The target is the PTS sugar transporter subunit IIB from Traorella.

Target sequence: MINVVLVCNAGMSTSLLKARMNELGEGKYSVEAYSEQEYVKHTENADVILVGPQVRYLIDNIKAKTGNKIPVESIDPLAYGRMNATKILEQVDTIVGKK

Starting minibinder sequence: SLPPEEFLKEFDKHPATAEGIIFYGPMVHHYGDKDPKVLEKILDIYERAAERVVKSGDKEGIYYLTAILEELAENHPKYRERIERIIKILNQ

Structure prediction before any mutation:
Amino acid sequence: MINVVLVCNAGMSTSLLKARMNELGEGKYSVEAYSEQEYVKHTENADVILVGPQVRYLIDNIKAKTGNKIPVESIDPLAYGRMNATKILEQVDTIVGKK
Amino acid sequence: SLPPEEFLKEFDKHPATAEGIIFYGPMVHHYGDKDPKVLEKILDIYERAAERVVKSGDKEGIYYLTAILEELAENHPKYRERIERIIKILNQ
Repeated sequence: MINVVLVCNAGMSTSLLKARMNELGEGKYSVEAYSEQEYVKHTENADVILVGPQVRYLIDNIKAKTGNKIPVESIDPLAYGRMNATKILEQVDTIVGKK
Repeated sequence: SLPPEEFLKEFDKHPATAEGIIFYGPMVHHYGDKDPKVLEKILDIYERAAERVVKSGDKEGIYYLTAILEELAENHPKYRERIERIIKILNQ
């Protein structure tokens, strides 16, 4: 199982994407979403951290707080806007495959 | 989750920018795919947004809104002609 942490605004768009990614992933991925204020407590077992387009300025901070031990990338903005969970999961697979 | 009426009110306030277009995309699909009357109101809002994006010269906004509209047209063939008219606004 691949543990995916989304760092996003805690909004309906993020909740919809999380639900769709978990549904399409069919148990291969565990996707959890956290706000800027909450994510730090939930990153210890993350295989990848994806950052919502609106909060991509957090990427350097997230890398620092996780000791650069976990891959951190911005979600592809077009995939986010289209709610294309398949494309976002492909982004996850690519990141995990680079290890 | 928001009732459709509250979603439409908030969505109508979004800036006509690439960031706003991207941010609201998932909600547009969620509400618009469920109810044609809501989709029609979403398209009214997008038509006004398209005019503002073009006036502001936001080339990324034009790109992302075109891509989202093309997907909506694929998912909702009944509205393709309406959607293509909005895309023509963006491509001027």

All structures and outcomes here are computed predictions, with no experimental confirmation.

## Mutant 1

The starting binder receives leucine in place of Ala67 and tyrosine in place of Glu71. Both original residues, on helix 4, engage the target's Arg82, Ala67 through a backbone hydrogen bond and Glu71 through packing and a salt bridge. The predicted outcome for binding is a decline. The mutant cannot be placed reliably on the target, so its contacts are unknown, but two larger side chains may crowd the arginine.

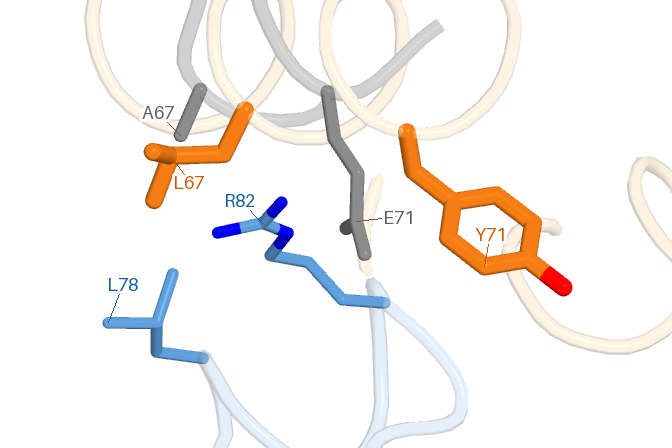
Leucine in place of Ala67 and tyrosine in place of Glu71, with old side chains gray, new ones orange, and the target's Leu78 and Arg82 blue. Dashes in these pictures mark polar contacts in a single prediction; some don't hold up in repeat predictions, and the text doesn't count them.

## Mutant 2

Helix 2 of the binder takes asparagine in place of Pro26 and glutamine in place of His29. The proline rests against the target's Ser13, Tyr80, Gly81 and Met83, and the histidine against its Arg82. Relative to the running best, still the starting design, predicted binding deteriorates. No dependable complex emerges. A polar amide may fit poorly where the compact proline ring sits, though either replacement could be responsible.

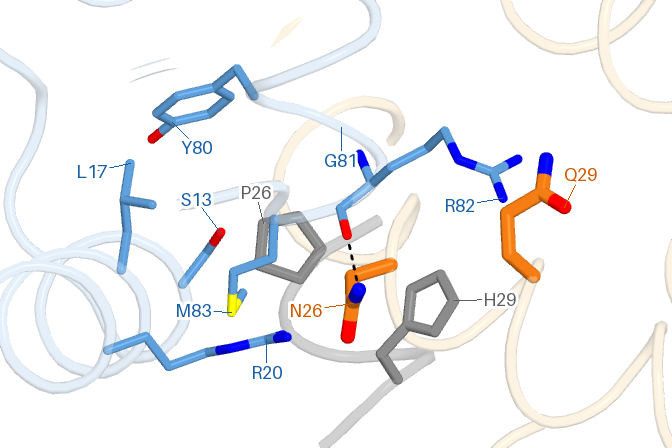
Asparagine in place of Pro26 and glutamine in place of His29, near the target's Ser13, Tyr80, Gly81, Arg82 and Met83.

## Mutant 3

This mutant has glutamine in place of Phe23 and leucine in place of Gly25. The phenylalanine meets the target's Gln54 and shares a backbone hydrogen bond with its Ser13, while the glycine only grazes its Gly81. The modelled hold on the target is looser. The binding geometry is uncertain; leucine may lack room, but the two effects cannot be separated.

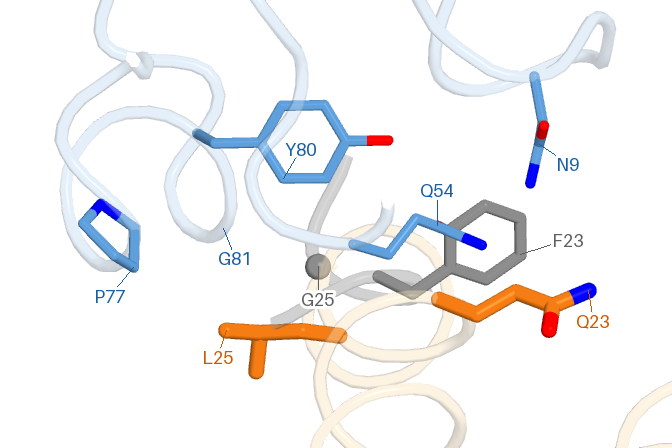
Glutamine in place of Phe23 and leucine in place of Gly25, near the target's Gln54, Tyr80 and Gly81.

## Mutant 4

A single change puts serine in place of the binder's Gly25, which lies just within reach of the target's Gly81. The computed result is a decline in binding, with no trustworthy placement. Serine is small, so the loss suggests that helix 2 has little space here for any side chain.

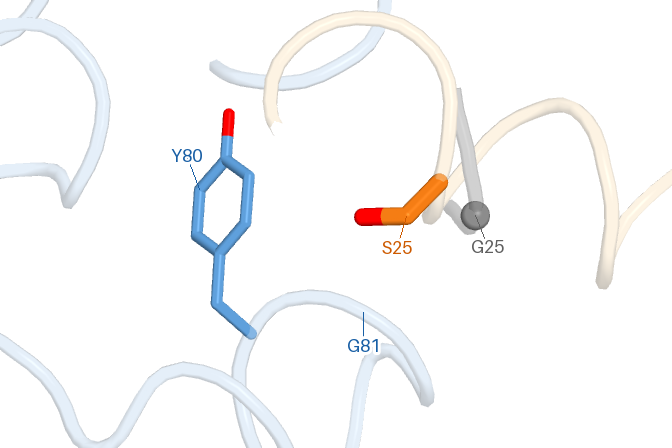
Serine in place of Gly25, beside the target's Tyr80 and Gly81.

## Mutant 5

The binder takes isoleucine in place of His30, which contacts the target's Met12 and Leu16, and valine in place of Ile68, which covers the target's Gly81. Against the running best, predicted binding weakens. The new contacts are unresolved. Both replacements reshape a packing side chain, and either might spoil the fit.

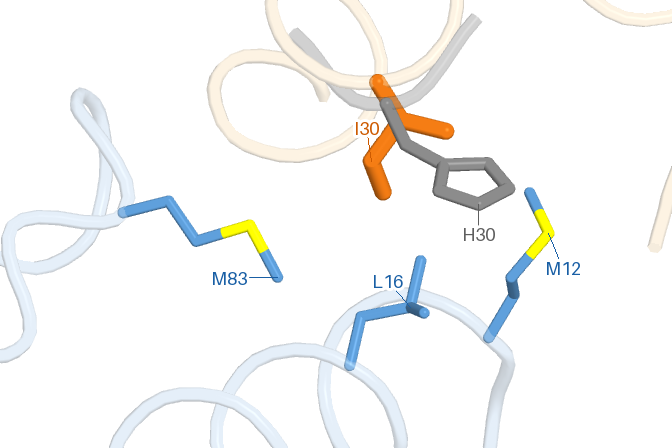
Isoleucine in place of His30, with the target's Met12, Leu16 and Met83.

## Mutant 6

The replacement is threonine in place of Gly25, the binder residue that brushes the target's Gly81. The expected hold is looser, and the binder finds no well-defined position. Serine and threonine each lose ground alone, and leucine does so in a pair, consistent with a site that needs glycine's minimal size.

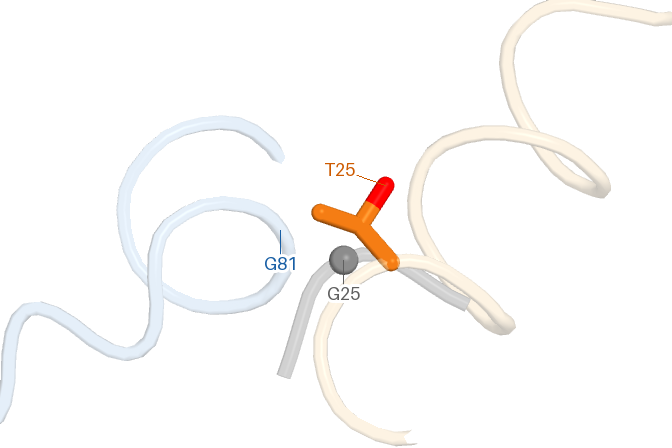
Threonine in place of Gly25, opposite the target's Gly81.

## Mutant 7

Phenylalanine is introduced in place of the binder's Ile22, which nestles against the target's Pro53 and Tyr80. The outcome is a predicted decline in binding. The complex is too uncertain to read, but a rigid aromatic ring may be too bulky for this hydrophobic patch. The starting design remains the running best.

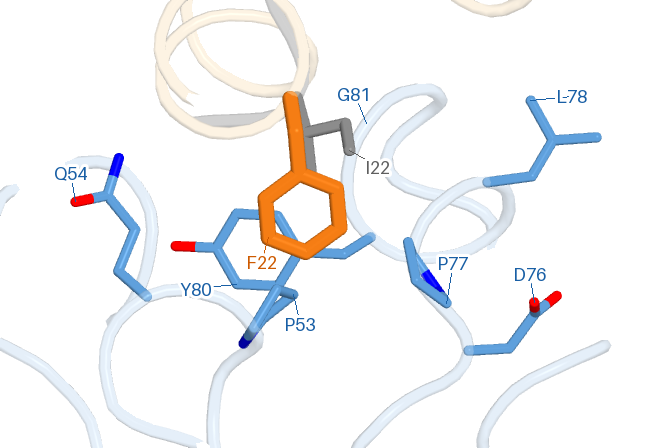
Phenylalanine in place of Ile22, overlaid on the earlier design's pose, near the target's Pro53, Pro77 and Tyr80.

## Mutant 8

Here the binder has asparagine in place of Glu71, which lies along the target's Arg82 and forms a salt bridge with it. Relative to the running best, predicted binding improves, and the replacement is carried forward.

Asn71 still touches the arginine, without the salt bridge. Elsewhere, the binder's Glu19 loses its backbone hydrogen bond to the target's Gln54 and its salt bridge to the target's Arg56, and the binder's Pro26 parts from the target's Gly81. These losses do not explain the gain, although exposed salt bridges often contribute little because water competes for both charges.

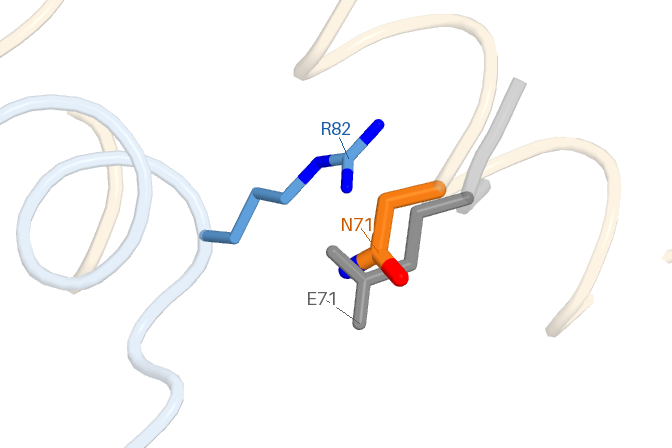
Asparagine in place of Glu71, next to the target's Arg82.

## Mutant 9

The changes are threonine in place of Ile22 and phenylalanine in place of His30. In the starting complex, the isoleucine meets the target's Pro53 and Tyr80, and the histidine its Met12 and Leu16. The modelled hold is far looser, with no credible bound arrangement. Threonine may bring a hydroxyl into a nonpolar contact, or phenylalanine may overfill its site; neither is tested alone.

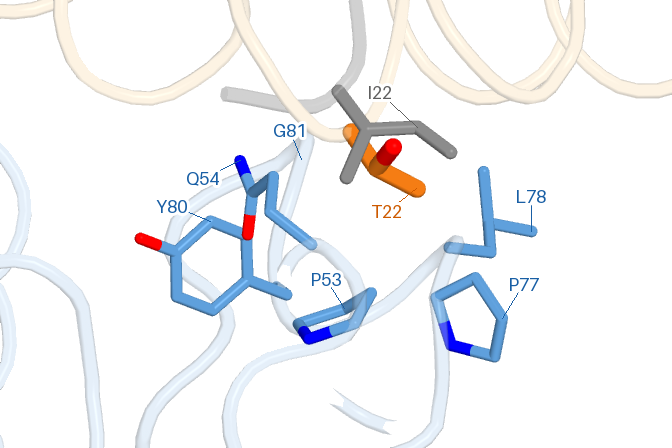
Threonine in place of Ile22, near the target's Pro53, Pro77 and Tyr80.

## Mutant 10

The binder receives aspartate in place of Phe23, which leans on the target's Gln54 and has a backbone hydrogen bond with its Ser13. The computed outcome is an improvement, and this mutant becomes the running best. Asp23 preserves both interactions and adds a hydrogen bond to the target's Gln54. The likely reason for the gain is that a carboxylate makes a better partner for the glutamine amide than a nonpolar ring does.

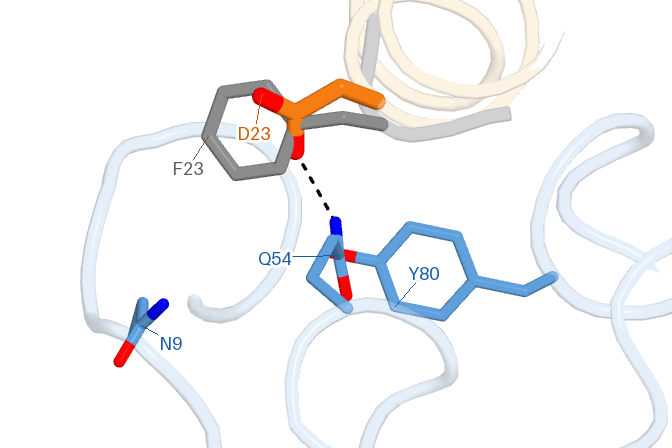
Aspartate in place of Phe23, with the target's Asn9, Gln54 and Tyr80.

## Mutant 11

This mutant carries glutamine in place of Glu70, a binder residue in only marginal contact with the target's Arg82. Compared with the running best, predicted binding is essentially unchanged, and the replacement is not kept. Gln70 is just as peripheral, which suggests that the negative charge here matters little.

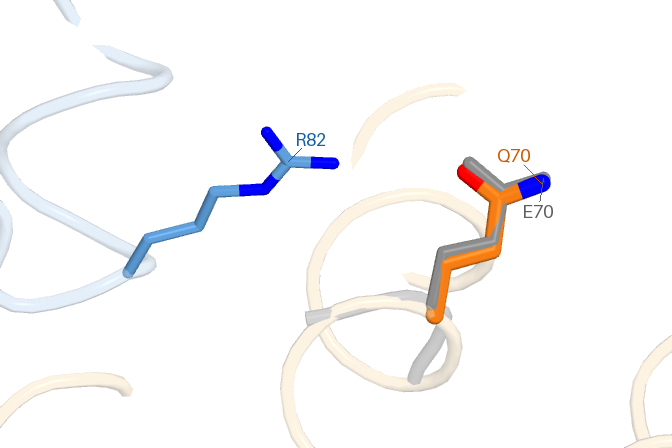
Glutamine in place of Glu70, near the target's Arg82.

## Mutant 12

The change is phenylalanine in place of the binder's Met27, which fits against Met12, Ser13 and Leu16 on a target helix. The predicted hold is much looser, and the binder's position becomes unreliable. Both side chains are hydrophobic, so shape is the probable cause: methionine can bend to follow a surface where a flat ring cannot.

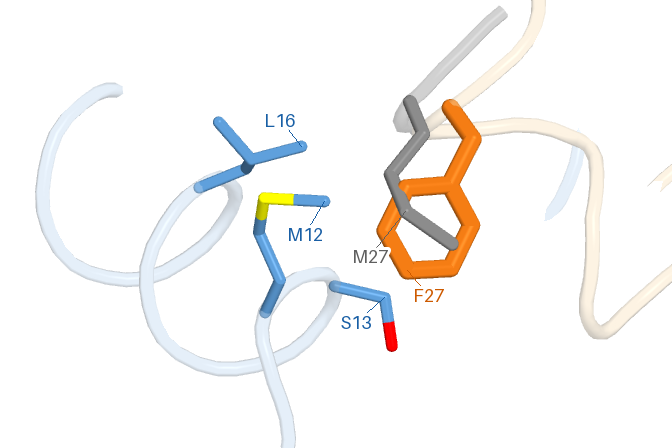
Phenylalanine in place of Met27, facing the target's Met12, Ser13 and Leu16.

## Mutant 13

Glutamate is put in place of the binder's His29, which now contacts the target's Arg82 and Met83. The computed outcome is no appreciable change, so the running best stands. Glu29 keeps only the methionine contact, while the binder's Ile22 gains one with the target's Pro77. No salt bridge to the nearby arginine appears, so opposite charges alone seem insufficient to secure one.

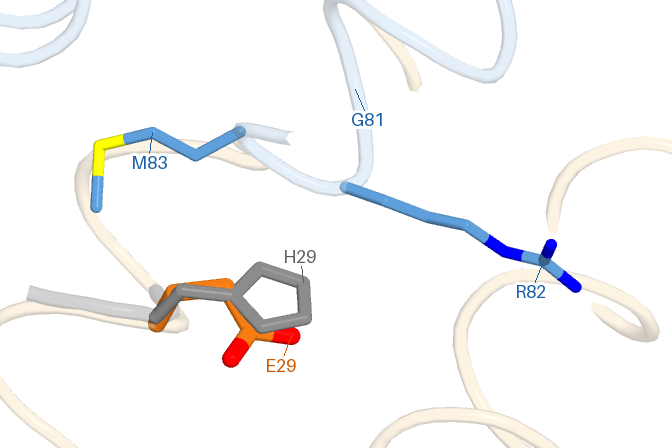
Glutamate in place of His29, with the target's Gly81, Arg82 and Met83.

## Mutant 14

The binder takes lysine in place of His29, the same neighbor of the target's Arg82 and Met83. Relative to the running best, predicted binding improves, and lysine is retained. Lys29 touches the methionine but not the arginine, and the binder's Ile22 again reaches the target's Pro77. Glutamate produces the same contact changes, so they do not explain the difference. Possibly lysine's longer hydrocarbon stem lies more comfortably against methionine.

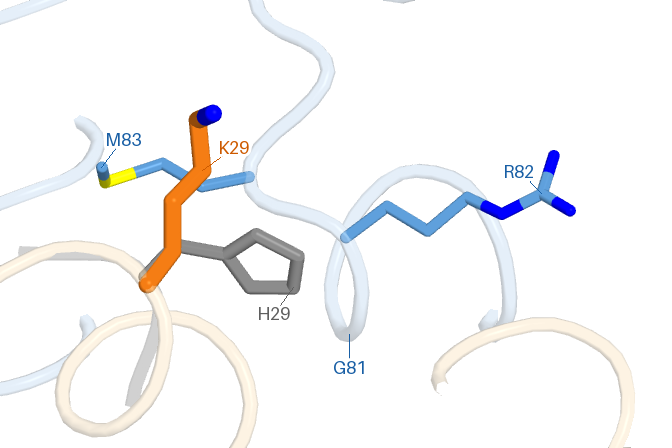
Lysine in place of His29, with the target's Gly81, Arg82 and Met83.

## Mutant 15

Helix 1 of the binder receives lysine in place of His14 and valine in place of Pro15. Neither original residue has a lasting contact with the target. The modelled hold is tighter, and both replacements pass into the running best. The new residues also stay clear of the target, leaving the gain unexplained by contacts. Removing a proline can steady a helix by restoring a backbone hydrogen bond donor, but the credit cannot be assigned to either replacement.

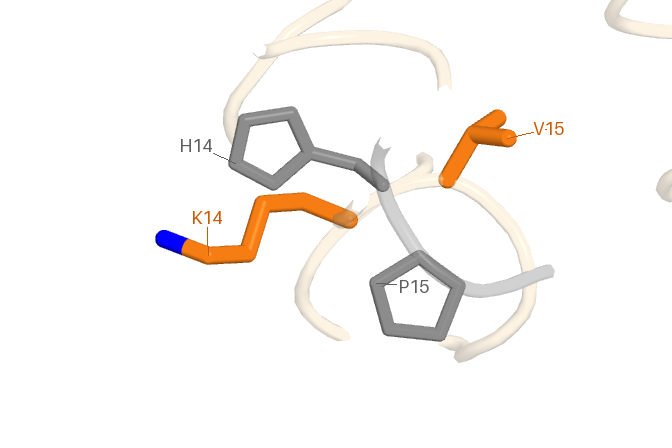
Lysine in place of His14 and valine in place of Pro15, with no target residue close enough to draw.

## Mutant 16

Phenylalanine in place of Tyr63 removes the hydroxyl from a binder side chain that rests on the target's Leu78. The predicted outcome is a decline, and tyrosine stays. Phe63 makes no persistent target contact. The binder's Ile22 also loses the target's Gly81, although the binder's Glu19 comes against the target's Gln54. The hydroxyl may provide the reach or ring orientation needed to meet the leucine.

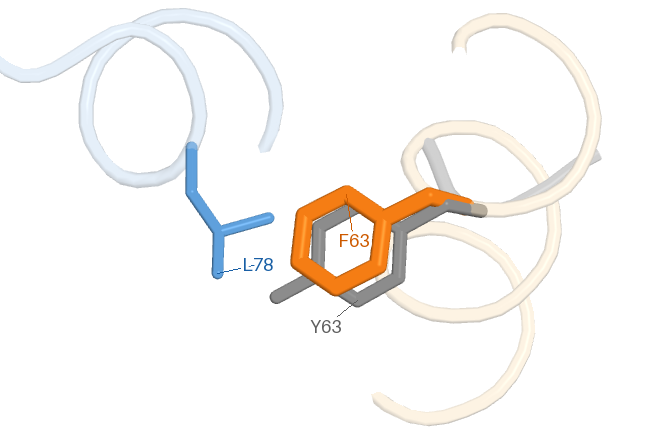
Phenylalanine in place of Tyr63, near the target's Leu78.

## Mutant 17

The binder has tryptophan in place of Tyr63 and threonine in place of Ala67. Both original residues touch the target's Leu78, and the alanine also has a backbone hydrogen bond with its Arg82. Against the running best, predicted binding deteriorates sharply. No convincing complex results. Added bulk may keep helix 4 from seating against the leucine, though the share due to each replacement is unknown.

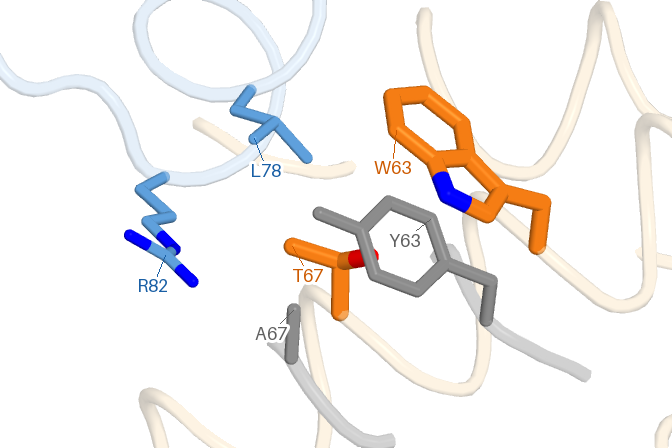
Tryptophan in place of Tyr63 and threonine in place of Ala67, with the target's Leu78 and Arg82.

## Mutant 18

The replacement is valine in place of Ile68, this time alone. In the running best, that isoleucine presses against the target's Gly81 and Arg82. The expected hold is looser, and isoleucine is kept. Val68 only skims the target's Gly81, and the binder's Ile22 and Pro26, both touching that glycine in the running best, lose it. Glycine offers no side chain to meet halfway, so the binder probably needs isoleucine's extra carbon to close the gap.

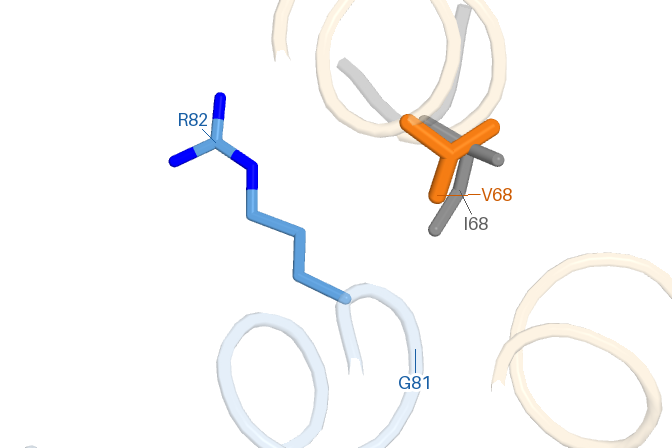
Valine in place of Ile68, opposite the target's Gly81 and Arg82.

## The final design

The best design overall is mutant 15, which carries Lys14, Val15, Asp23, Lys29 and Asn71. It is predicted to bind far better than the starting design, and its interface is modelled with confidence.

Final sequence: SLPPEEFLKEFDKKVATAEGIIDYGPMVKHYGDKDPKVLEKILDIYERAAERVVKSGDKEGIYYLTAILENLAENHPKYRERIERIIKILNQ

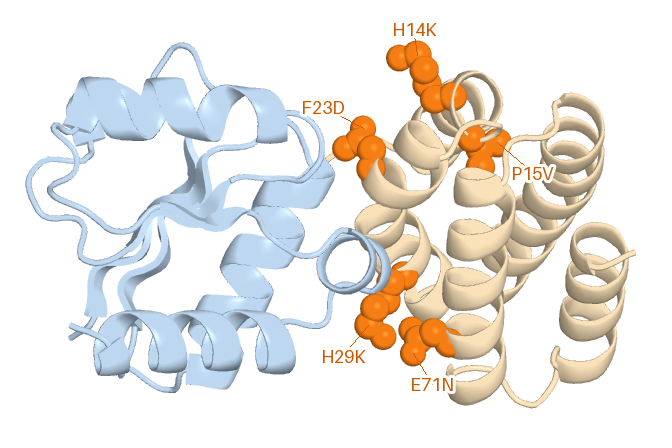
The whole final complex, with the target pale blue, the binder pale orange, and side chains that differ from the start as orange spheres.

## What the target wants from a binder

The predictions favor a closely fitted, largely nonpolar surface on binder helices 2 and 4. On helix 2, the branched aliphatic Ile22 meets the target's Pro53, Pro77, Leu78, Tyr80 and Gly81, and the compact Pro26 sits among the target's Ser13, Leu16, Tyr80, Gly81 and Met83. The binder's flexible Met27, with Ser1, His30 and Tyr31, surrounds the target's Met12. On helix 4, Tyr63, Tyr64 and the small Ala67 cover the target's Leu78, while Ile68 reaches the target's Gly81 and Arg82.

Among polar binder positions, the predictions favor aspartate at 23 as a hydrogen bond acceptor for the target's Gln54, lysine at 29 beside its Met83, and neutral asparagine at 71 against its Arg82. Away from the interface, the binder's Lys14 and Val15 are favored as a pair.

The predictions argue against a side chain at binder position 25, phenylalanine at 22 or 27, shortening Ile68, and removing the hydroxyl of Tyr63. Enlarging the binder's Ala67 also looks unfavorable, although that evidence comes only from paired replacements.